# Interface mutations in a minibinder against a bacterial cytoplasmic protein

The binder covered a surface formed by one face of a target helix, a neighbouring strand and the loop that follows it, where hydrophobic side chains lay among glutamines and charged residues. The target was a bacterial cytoplasmic protein, or possibly one domain of it, and the binder had 80 residues. All structures described here, and all gains and losses, were computed rather than measured.

Target sequence: MGENEQQSLNDIKVDVANLYREESFTDLKVASIRRLNPIKSDGSPDESRRPIYIGQTHIMSQMGPIPVQGEIDASNLSEAVEKFPQAMQVAVEDMIEEAQERKRQESSKIVVPGAPGMPNLGGGPQPGGGGKIHLG

Starting binder sequence: SFEEIYRRLEALAKKYMSPEEAEEAMRTVREFGEENEEELERFLKLAEKIEEEFDDPKDVRSILISLFYILYQQLQAKRQ

In the starting model, binder helix 3 followed the target helix: Arg42 formed a salt bridge with target Glu93, Leu46 and Ile50 packed around target Val92 and Ile96, and Glu53 paired with target Lys103. Binder helix 4 extended from the target's Met60–Gln62 loop to its Pro85. Each mutant was made from the best design so far, called the working design. Below, residues belong to the binder unless assigned to the target.

## Arg42Tyr, Ser62His and Ser66Ile

Together, Arg42Tyr, Ser62His and Ser66Ile were predicted to be very harmful. Tyr42 replaced the salt bridge to target Glu93 with a hydrogen bond. The serines had hydrogen-bonded to target Gln62 and the target Met60 backbone; in a shifted pose, His62 instead bonded to the backbone of target Ile66, and binder Ile66 met target Thr57 and Val68. The loss of these loop anchors may have let the binder slide. The starting design was retained.

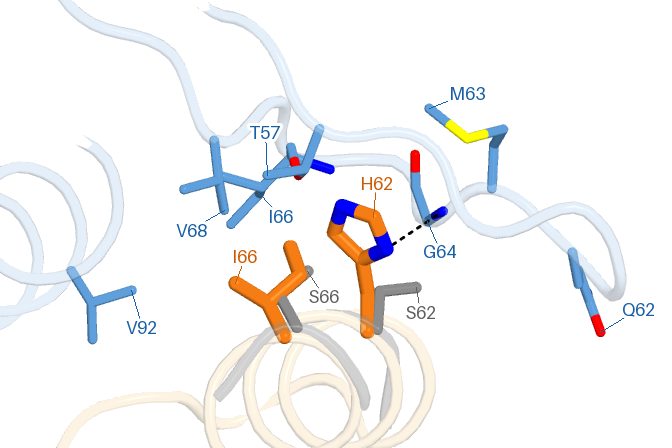
Ser62His and Ser66Ile near target Thr57, Gln62, Ile66 and Val68, with the old binder laid onto the new pose (old side chains gray, new ones orange, target residues blue). These views use one predicted model apiece and draw its polar contacts as dashes; the description keeps to bonds found in a majority of the models.

## Ser62Ile and Leu67Phe

Predicted affinity fell sharply with Ser62Ile and Leu67Phe. Ser62 had engaged target Ser61 and Gln62, and Leu67 had rested against target Val92. The mutant could not be placed reliably. A phenyl ring might crowd the space beside target Val92, but the two mutations were not separated.

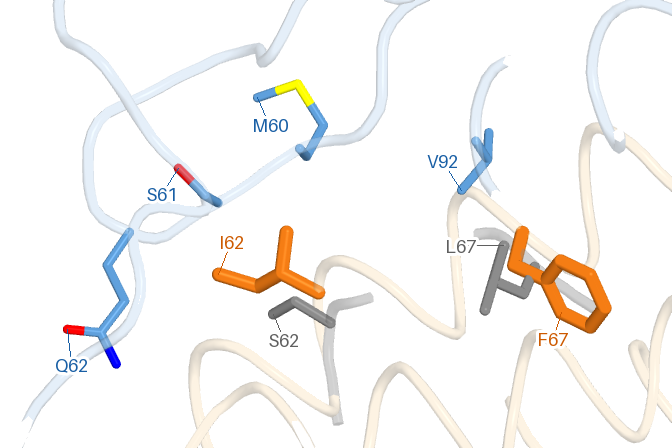
Ser62Ile and Leu67Phe with target Met60, Ser61, Gln62 and Val92.

## Leu46Ile and Asp59Glu

The pair Leu46Ile and Asp59Glu was predicted to be severely damaging. Leu46 had contacted target Gln89, Val92 and Glu93, while Asp59 had hydrogen-bonded to the backbone of target Gln62. Both changes were chemically conservative, one moving a branch point and the other adding a methylene, yet no dependable binding mode emerged.

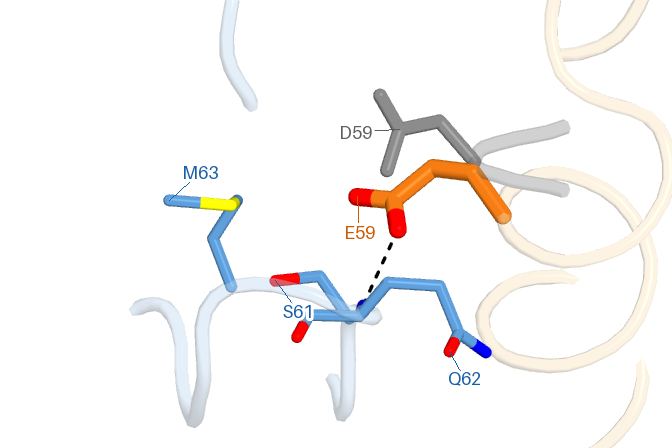
Asp59Glu beside target Ser61, Gln62 and Met63.

## Arg42Asp, Leu46Ile and Phe54Trp

Combining Arg42Asp, Leu46Ile and Phe54Trp was expected to reduce affinity greatly. The new contacts were uncertain. Aspartate would face target Glu93 with a like charge where arginine had formed a salt bridge. The other changes could have disturbed the packing of Leu46 on the target helix and of Phe54 on target Ile133 and Leu135.

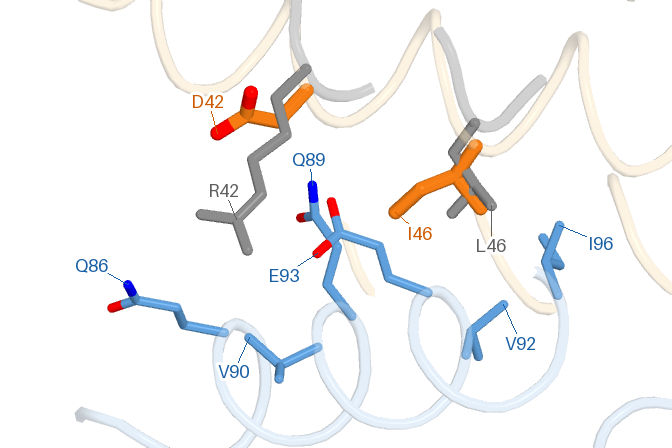
Leu46Ile and Arg42Asp with target Gln89, Val92, Glu93 and Ile96.

## Ile70Lys and Gln74Arg

Ile70Lys with Gln74Arg was predicted to be highly damaging. Ile70 had lain at the edge of contact with target Ile59, Pro85, Met88 and Gln89, and Gln74 had hydrogen-bonded to target Gln89. The mutant's position was unresolved. Partly burying a charge among mostly nonpolar residues, or losing the glutamine's bond, could have contributed.

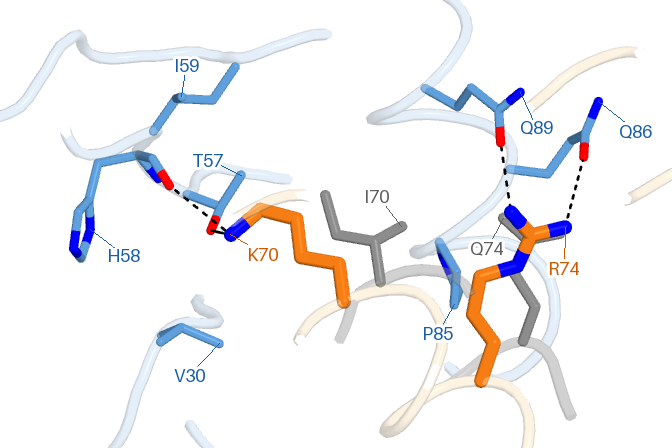
Gln74Arg and Ile70Lys near target Ile59, Pro85, Gln86 and Gln89.

## Ile70His

Ile70His alone caused a large fall in predicted affinity. Although the isoleucine had only grazed the target, its replacement left no trustworthy model of the complex. The pocket near target Ile59 and Met88 appeared poorly suited to a rigid, polar ring.

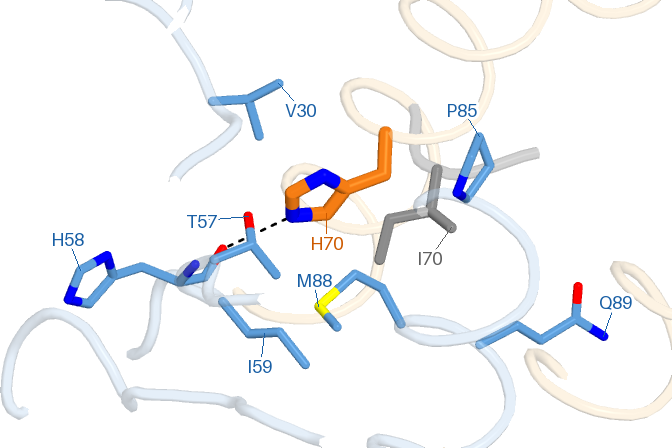
Ile70His among target Val30, Ile59, Pro85, Met88 and Gln89.

## Glu52Leu and Gln73Arg

The mutant carrying Glu52Leu and Gln73Arg was expected to bind far more weakly. Glu52 had only brushed target Gln100, and Gln73 had packed against target Pro85. No reliable pose was obtained, and these modest original contacts did not explain the size of the effect.

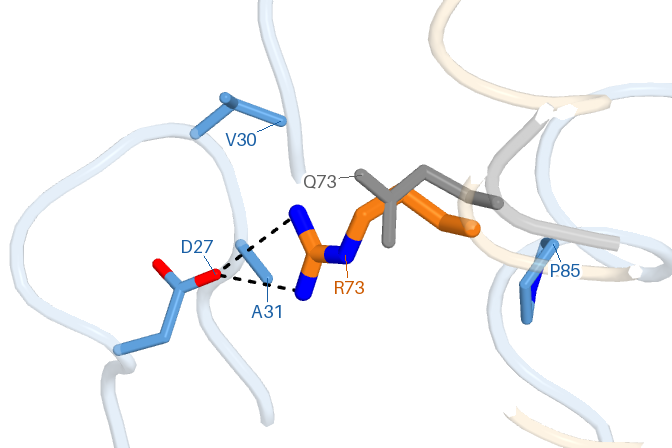
Gln73Arg with target Asp27, Val30, Ala31 and Pro85.

## Phe54Val and Ala77Phe

Phe54Val and Ala77Phe were jointly predicted to be very harmful. Valine would offer less surface to target Ile133 and Leu135, while phenylalanine would add bulk where Ala77 had scarcely reached target Glu82. With the binder's placement uncertain, neither explanation could be preferred.

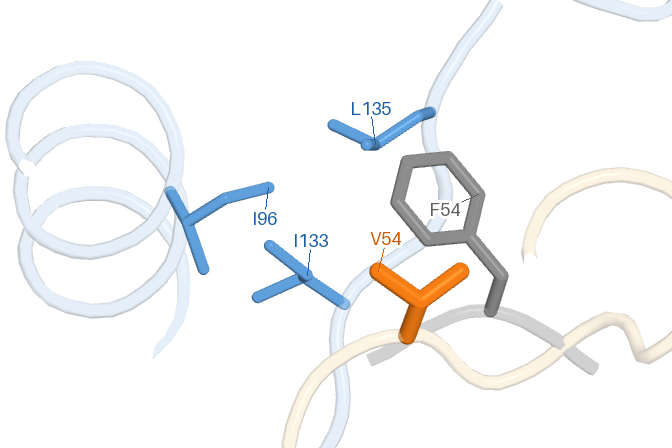
Phe54Val near target Ile96, Ile133 and Leu135.

## Glu53Asn

Predicted affinity dropped steeply with Glu53Asn. The glutamate had formed a salt bridge with target Lys103, hydrogen-bonded to target Gln100 and packed against target Gln100 and Ile133. The mutant gave no well-defined complex. Shorter and uncharged, asparagine probably gave up these interactions without supplying packing in return.

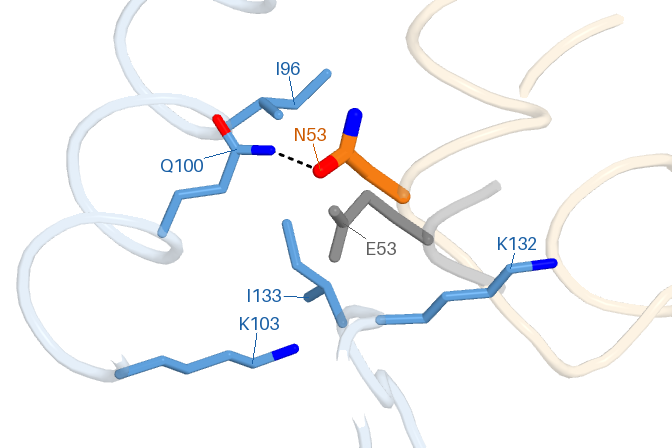
Glu53Asn with target Ile96, Gln100, Lys103 and Ile133.

## Lys58Gln and Ser62Gln

Lys58Gln with Ser62Gln was predicted to be harmful. Position 58 still touched target Gln62 but lost its backbone hydrogen bond to it. The binder's new Gln62 bonded to the backbone of target Ser61, whereas the serine had bonded to target Gln62. A looser hold on that target glutamine may account for the decline.

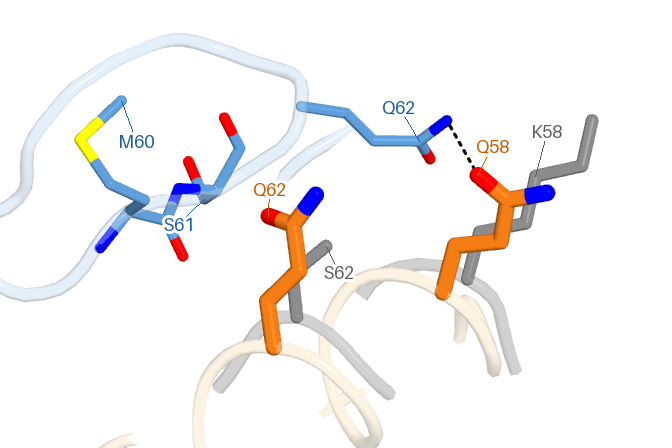
Ser62Gln and Lys58Gln beside target Met60, Ser61 and Gln62.

## Ser66Val, Ile70Met and Gln73Glu

The combination of Ser66Val, Ile70Met and Gln73Glu was expected to reduce affinity. Met70 packed broadly against target Val30, Phe84, Pro85, Met88 and Gln89, Glu73 stayed on target Pro85, and Lys49 gained a salt bridge to target Glu93. However, Val66 lacked the serine's hydrogen bond to the target Met60 backbone, and helix 3 lost some packing on target Val92, Glu93 and Ile96. These losses may have outweighed the gains. The starting sequence remained the working design.

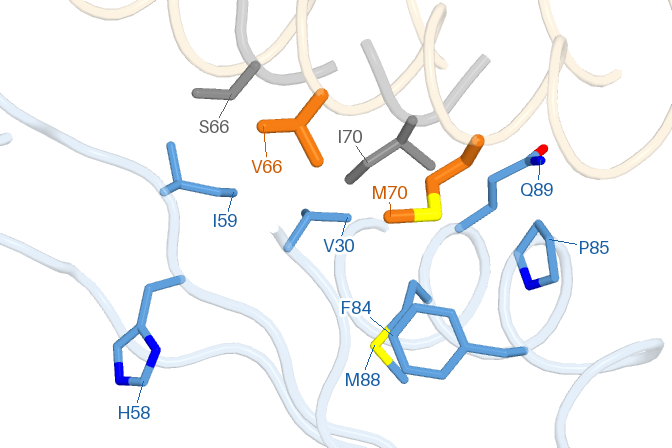
Ile70Met and Ser66Val with target Val30, Ile59, Phe84, Pro85 and Met88.

## Asp59Glu

On its own, Asp59Glu was predicted to be helpful. Glu59 kept the hydrogen bond to the target Gln62 backbone, added one to target Ser61, and gained packing against target Ser61 and Leu135. The extra methylene apparently gave the same charge a better reach. This result also implicated Leu46Ile in the earlier loss seen with Leu46Ile and Asp59Glu together. Asp59Glu was carried forward.

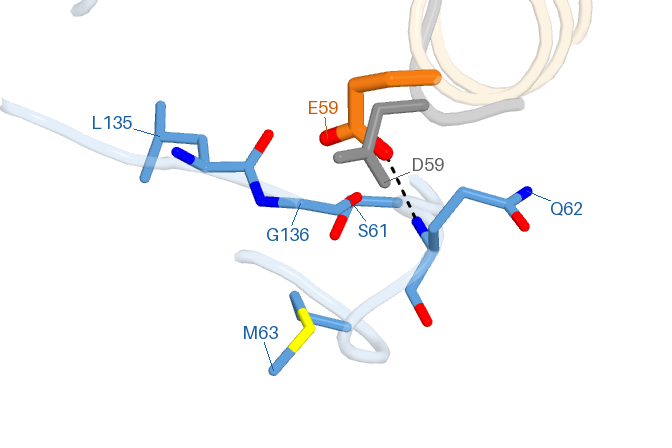
Asp59Glu with target Ser61, Gln62 and Leu135.

## Glu59Tyr and Ser66Tyr

Introducing Glu59Tyr and Ser66Tyr lowered predicted affinity drastically. Both replaced residues had hydrogen-bonded to the target's Met60–Gln62 loop, and the mutant had no convincing docked arrangement. Tyrosine also carries a hydroxyl, but holding it at the end of a bulky ring probably prevented the same close fit.

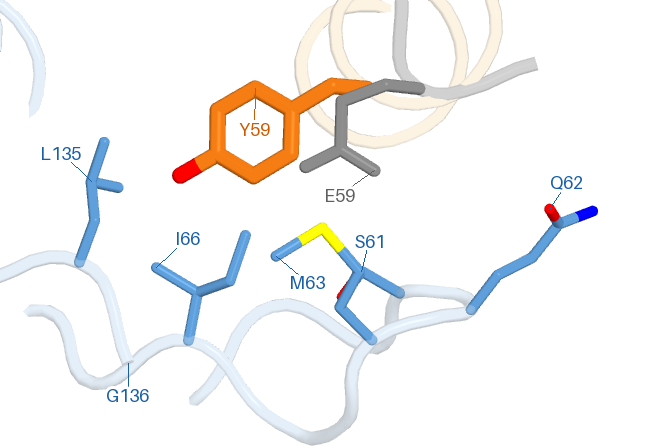
Glu59Tyr near target Ser61, Gln62, Met63 and Leu135.

## Glu53Phe and Ser62Leu

Glu53Phe with Ser62Leu was predicted to be advantageous. Phe53 gave up the glutamate's salt bridge and hydrogen bond and packed against target Ala99 and Gln100. Leu62 covered target Met60, Ser61 and Gln62, where the serine had by then touched only target Ser61. Elsewhere, Asp56 gained a hydrogen bond to target Gln62 and Ile65 reached target Met60, while Lys58 lost its packing on target Gln62.

The contrast with Glu53Asn suggested that the charge at position 53 was dispensable if a large packing surface replaced it, although neither mutation was tested alone. Both entered the working design.

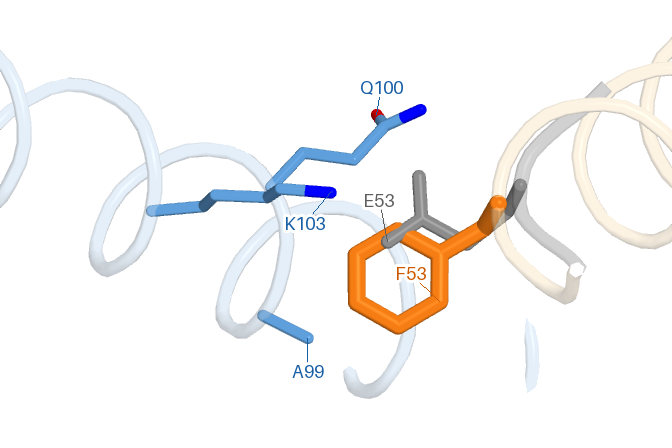
Glu53Phe beside target Ala99, Gln100 and Lys103.

## Glu52Asp, Phe54Tyr and Gln73Met

Predicted affinity rose with Glu52Asp, Phe54Tyr and Gln73Met. Met73 kept the contact with target Pro85 and added target Val30, a plausible match for a flexible nonpolar chain. Position 52 made no persistent contact before or after, and Tyr54 only skimmed target Met95 and Ile96, much as Phe54 had skimmed the latter. Phe53 also gained packing on target Ile96 and Lys103, as did Ile70 on target Met88. The benefit could not be assigned to one mutation, and all three were kept.

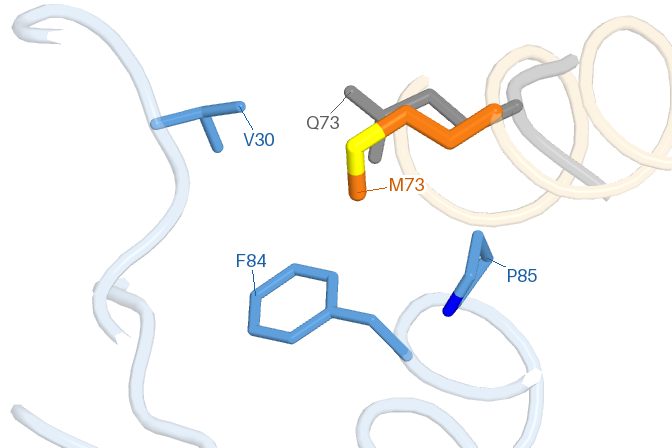
Gln73Met with target Val30, Phe84 and Pro85.

## Asp56Leu and Leu67Ala

Asp56Leu plus Leu67Ala was predicted to be strongly damaging. Leucine could not reproduce the aspartate's hydrogen bond to target Gln62, and alanine would probably fall short of target Val92. The binder's orientation became uncertain, consistent with weakened attachment to both the target's loop and its helix.

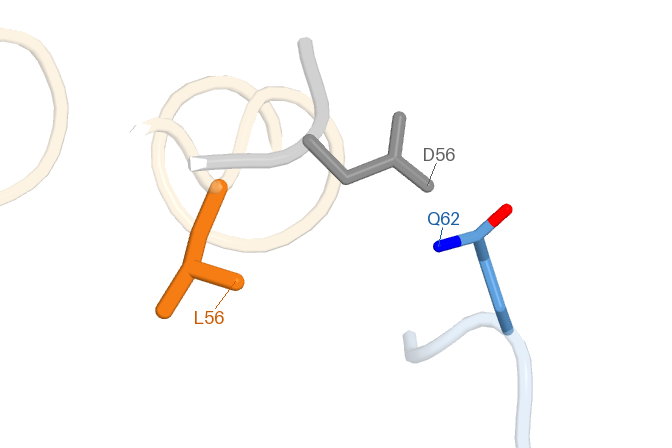
Asp56Leu near target Gln62, with the mutant laid onto the earlier design's pose.

## Ser66Glu and Gln74Glu

Ser66Glu and Gln74Glu were together expected to reduce affinity greatly. Ser66 had hydrogen-bonded to the target Met60 backbone and Gln74 to target Gln89; the new contacts could not be established. Carboxylates cannot donate hydrogen bonds and are costly to strip of water, which may have mattered at either site.

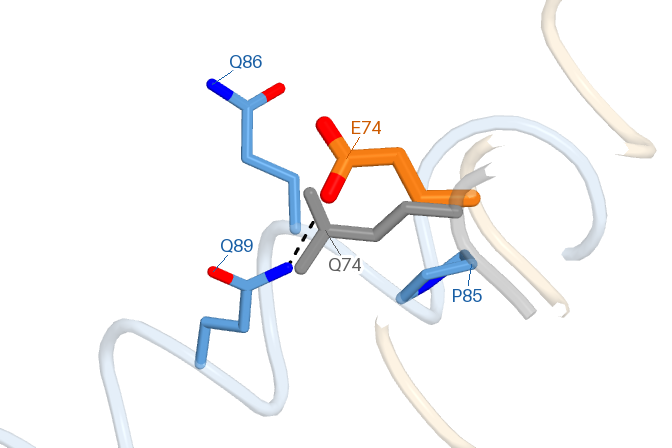
Gln74Glu with target Pro85, Gln86 and Gln89.

## Arg42Val and Leu67Asn

A large drop in predicted affinity followed Arg42Val and Leu67Asn. Valine removed the charge that paired with target Glu93, and asparagine put a polar amide where leucine had met target Val92. Either could have contributed, and the complex was too uncertain to interpret further.

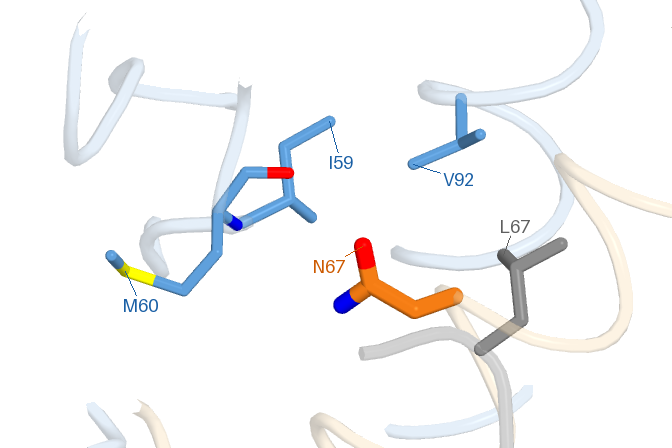
Leu67Asn near target Ile59, Met60 and Val92.

## Ile63Met

The single mutation Ile63Met was predicted to be very harmful. Ile63 had made only glancing contact with target Ile59 and Met60, whereas Met63 reached target Met95 in a shifted pose. New contacts appeared, including Phe43 on target Gln89, but Arg42 lost its salt bridge, Leu46 left target Val92 and Phe53 left target Ile96. The compact isoleucine may have helped keep the binder in register, and it was retained.

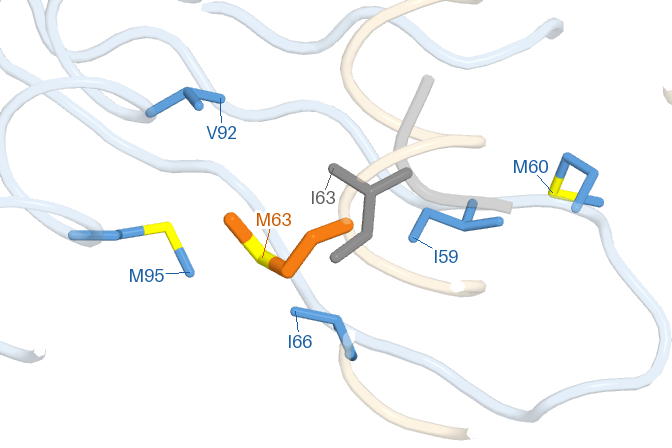
Ile63Met among target Ile59, Met60, Val92 and Met95.

## The final design and the target's preferences

The best design combined Glu52Asp, Glu53Phe, Phe54Tyr, Asp59Glu, Ser62Leu and Gln73Met. Its interface was modelled with confidence, and it was predicted to be far better than the starting binder.

Final binder sequence: SFEEIYRRLEALAKKYMSPEEAEEAMRTVREFGEENEEELERFLKLAEKIEDFYDDPKEVRLILISLFYILYMQLQAKRQ

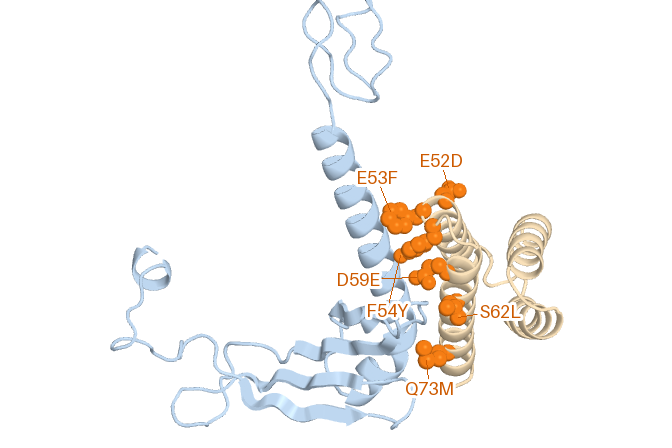
The whole final complex, with the target pale blue, the binder pale orange and the side chains that differ from the start as orange spheres.

Along the target helix, the predictions favored a nonpolar binder surface: Leu46 and Leu67 against target Val92, Ile50 and the large ring of Phe53 against target Ile96, Ile70 against target Met88, and Met73 between target Pro85 and the nearby loop residue Val30. Polar partners flanked this surface, with a positive Arg42 for target Glu93 and a neutral amide, Gln74, for target Gln89. At the target's Met60–Gln62 loop, they favored hydrogen bonds from Asp56, the longer acid Glu59 and a small Ser66, alongside aliphatic packing from Leu62 and Ile65.

Single mutations argued most directly against asparagine at binder position 53, methionine at 63 and histidine at 70, the last two showing that even light contacts could be sensitive. Isoleucine at 46 was disfavored by comparison between mutants. With less certainty, because the mutations came in groups, the predictions also favored keeping the positive charge at 42 and leucine at 67, and avoiding larger residues at 66 and charged ones at 70, 73 and 74.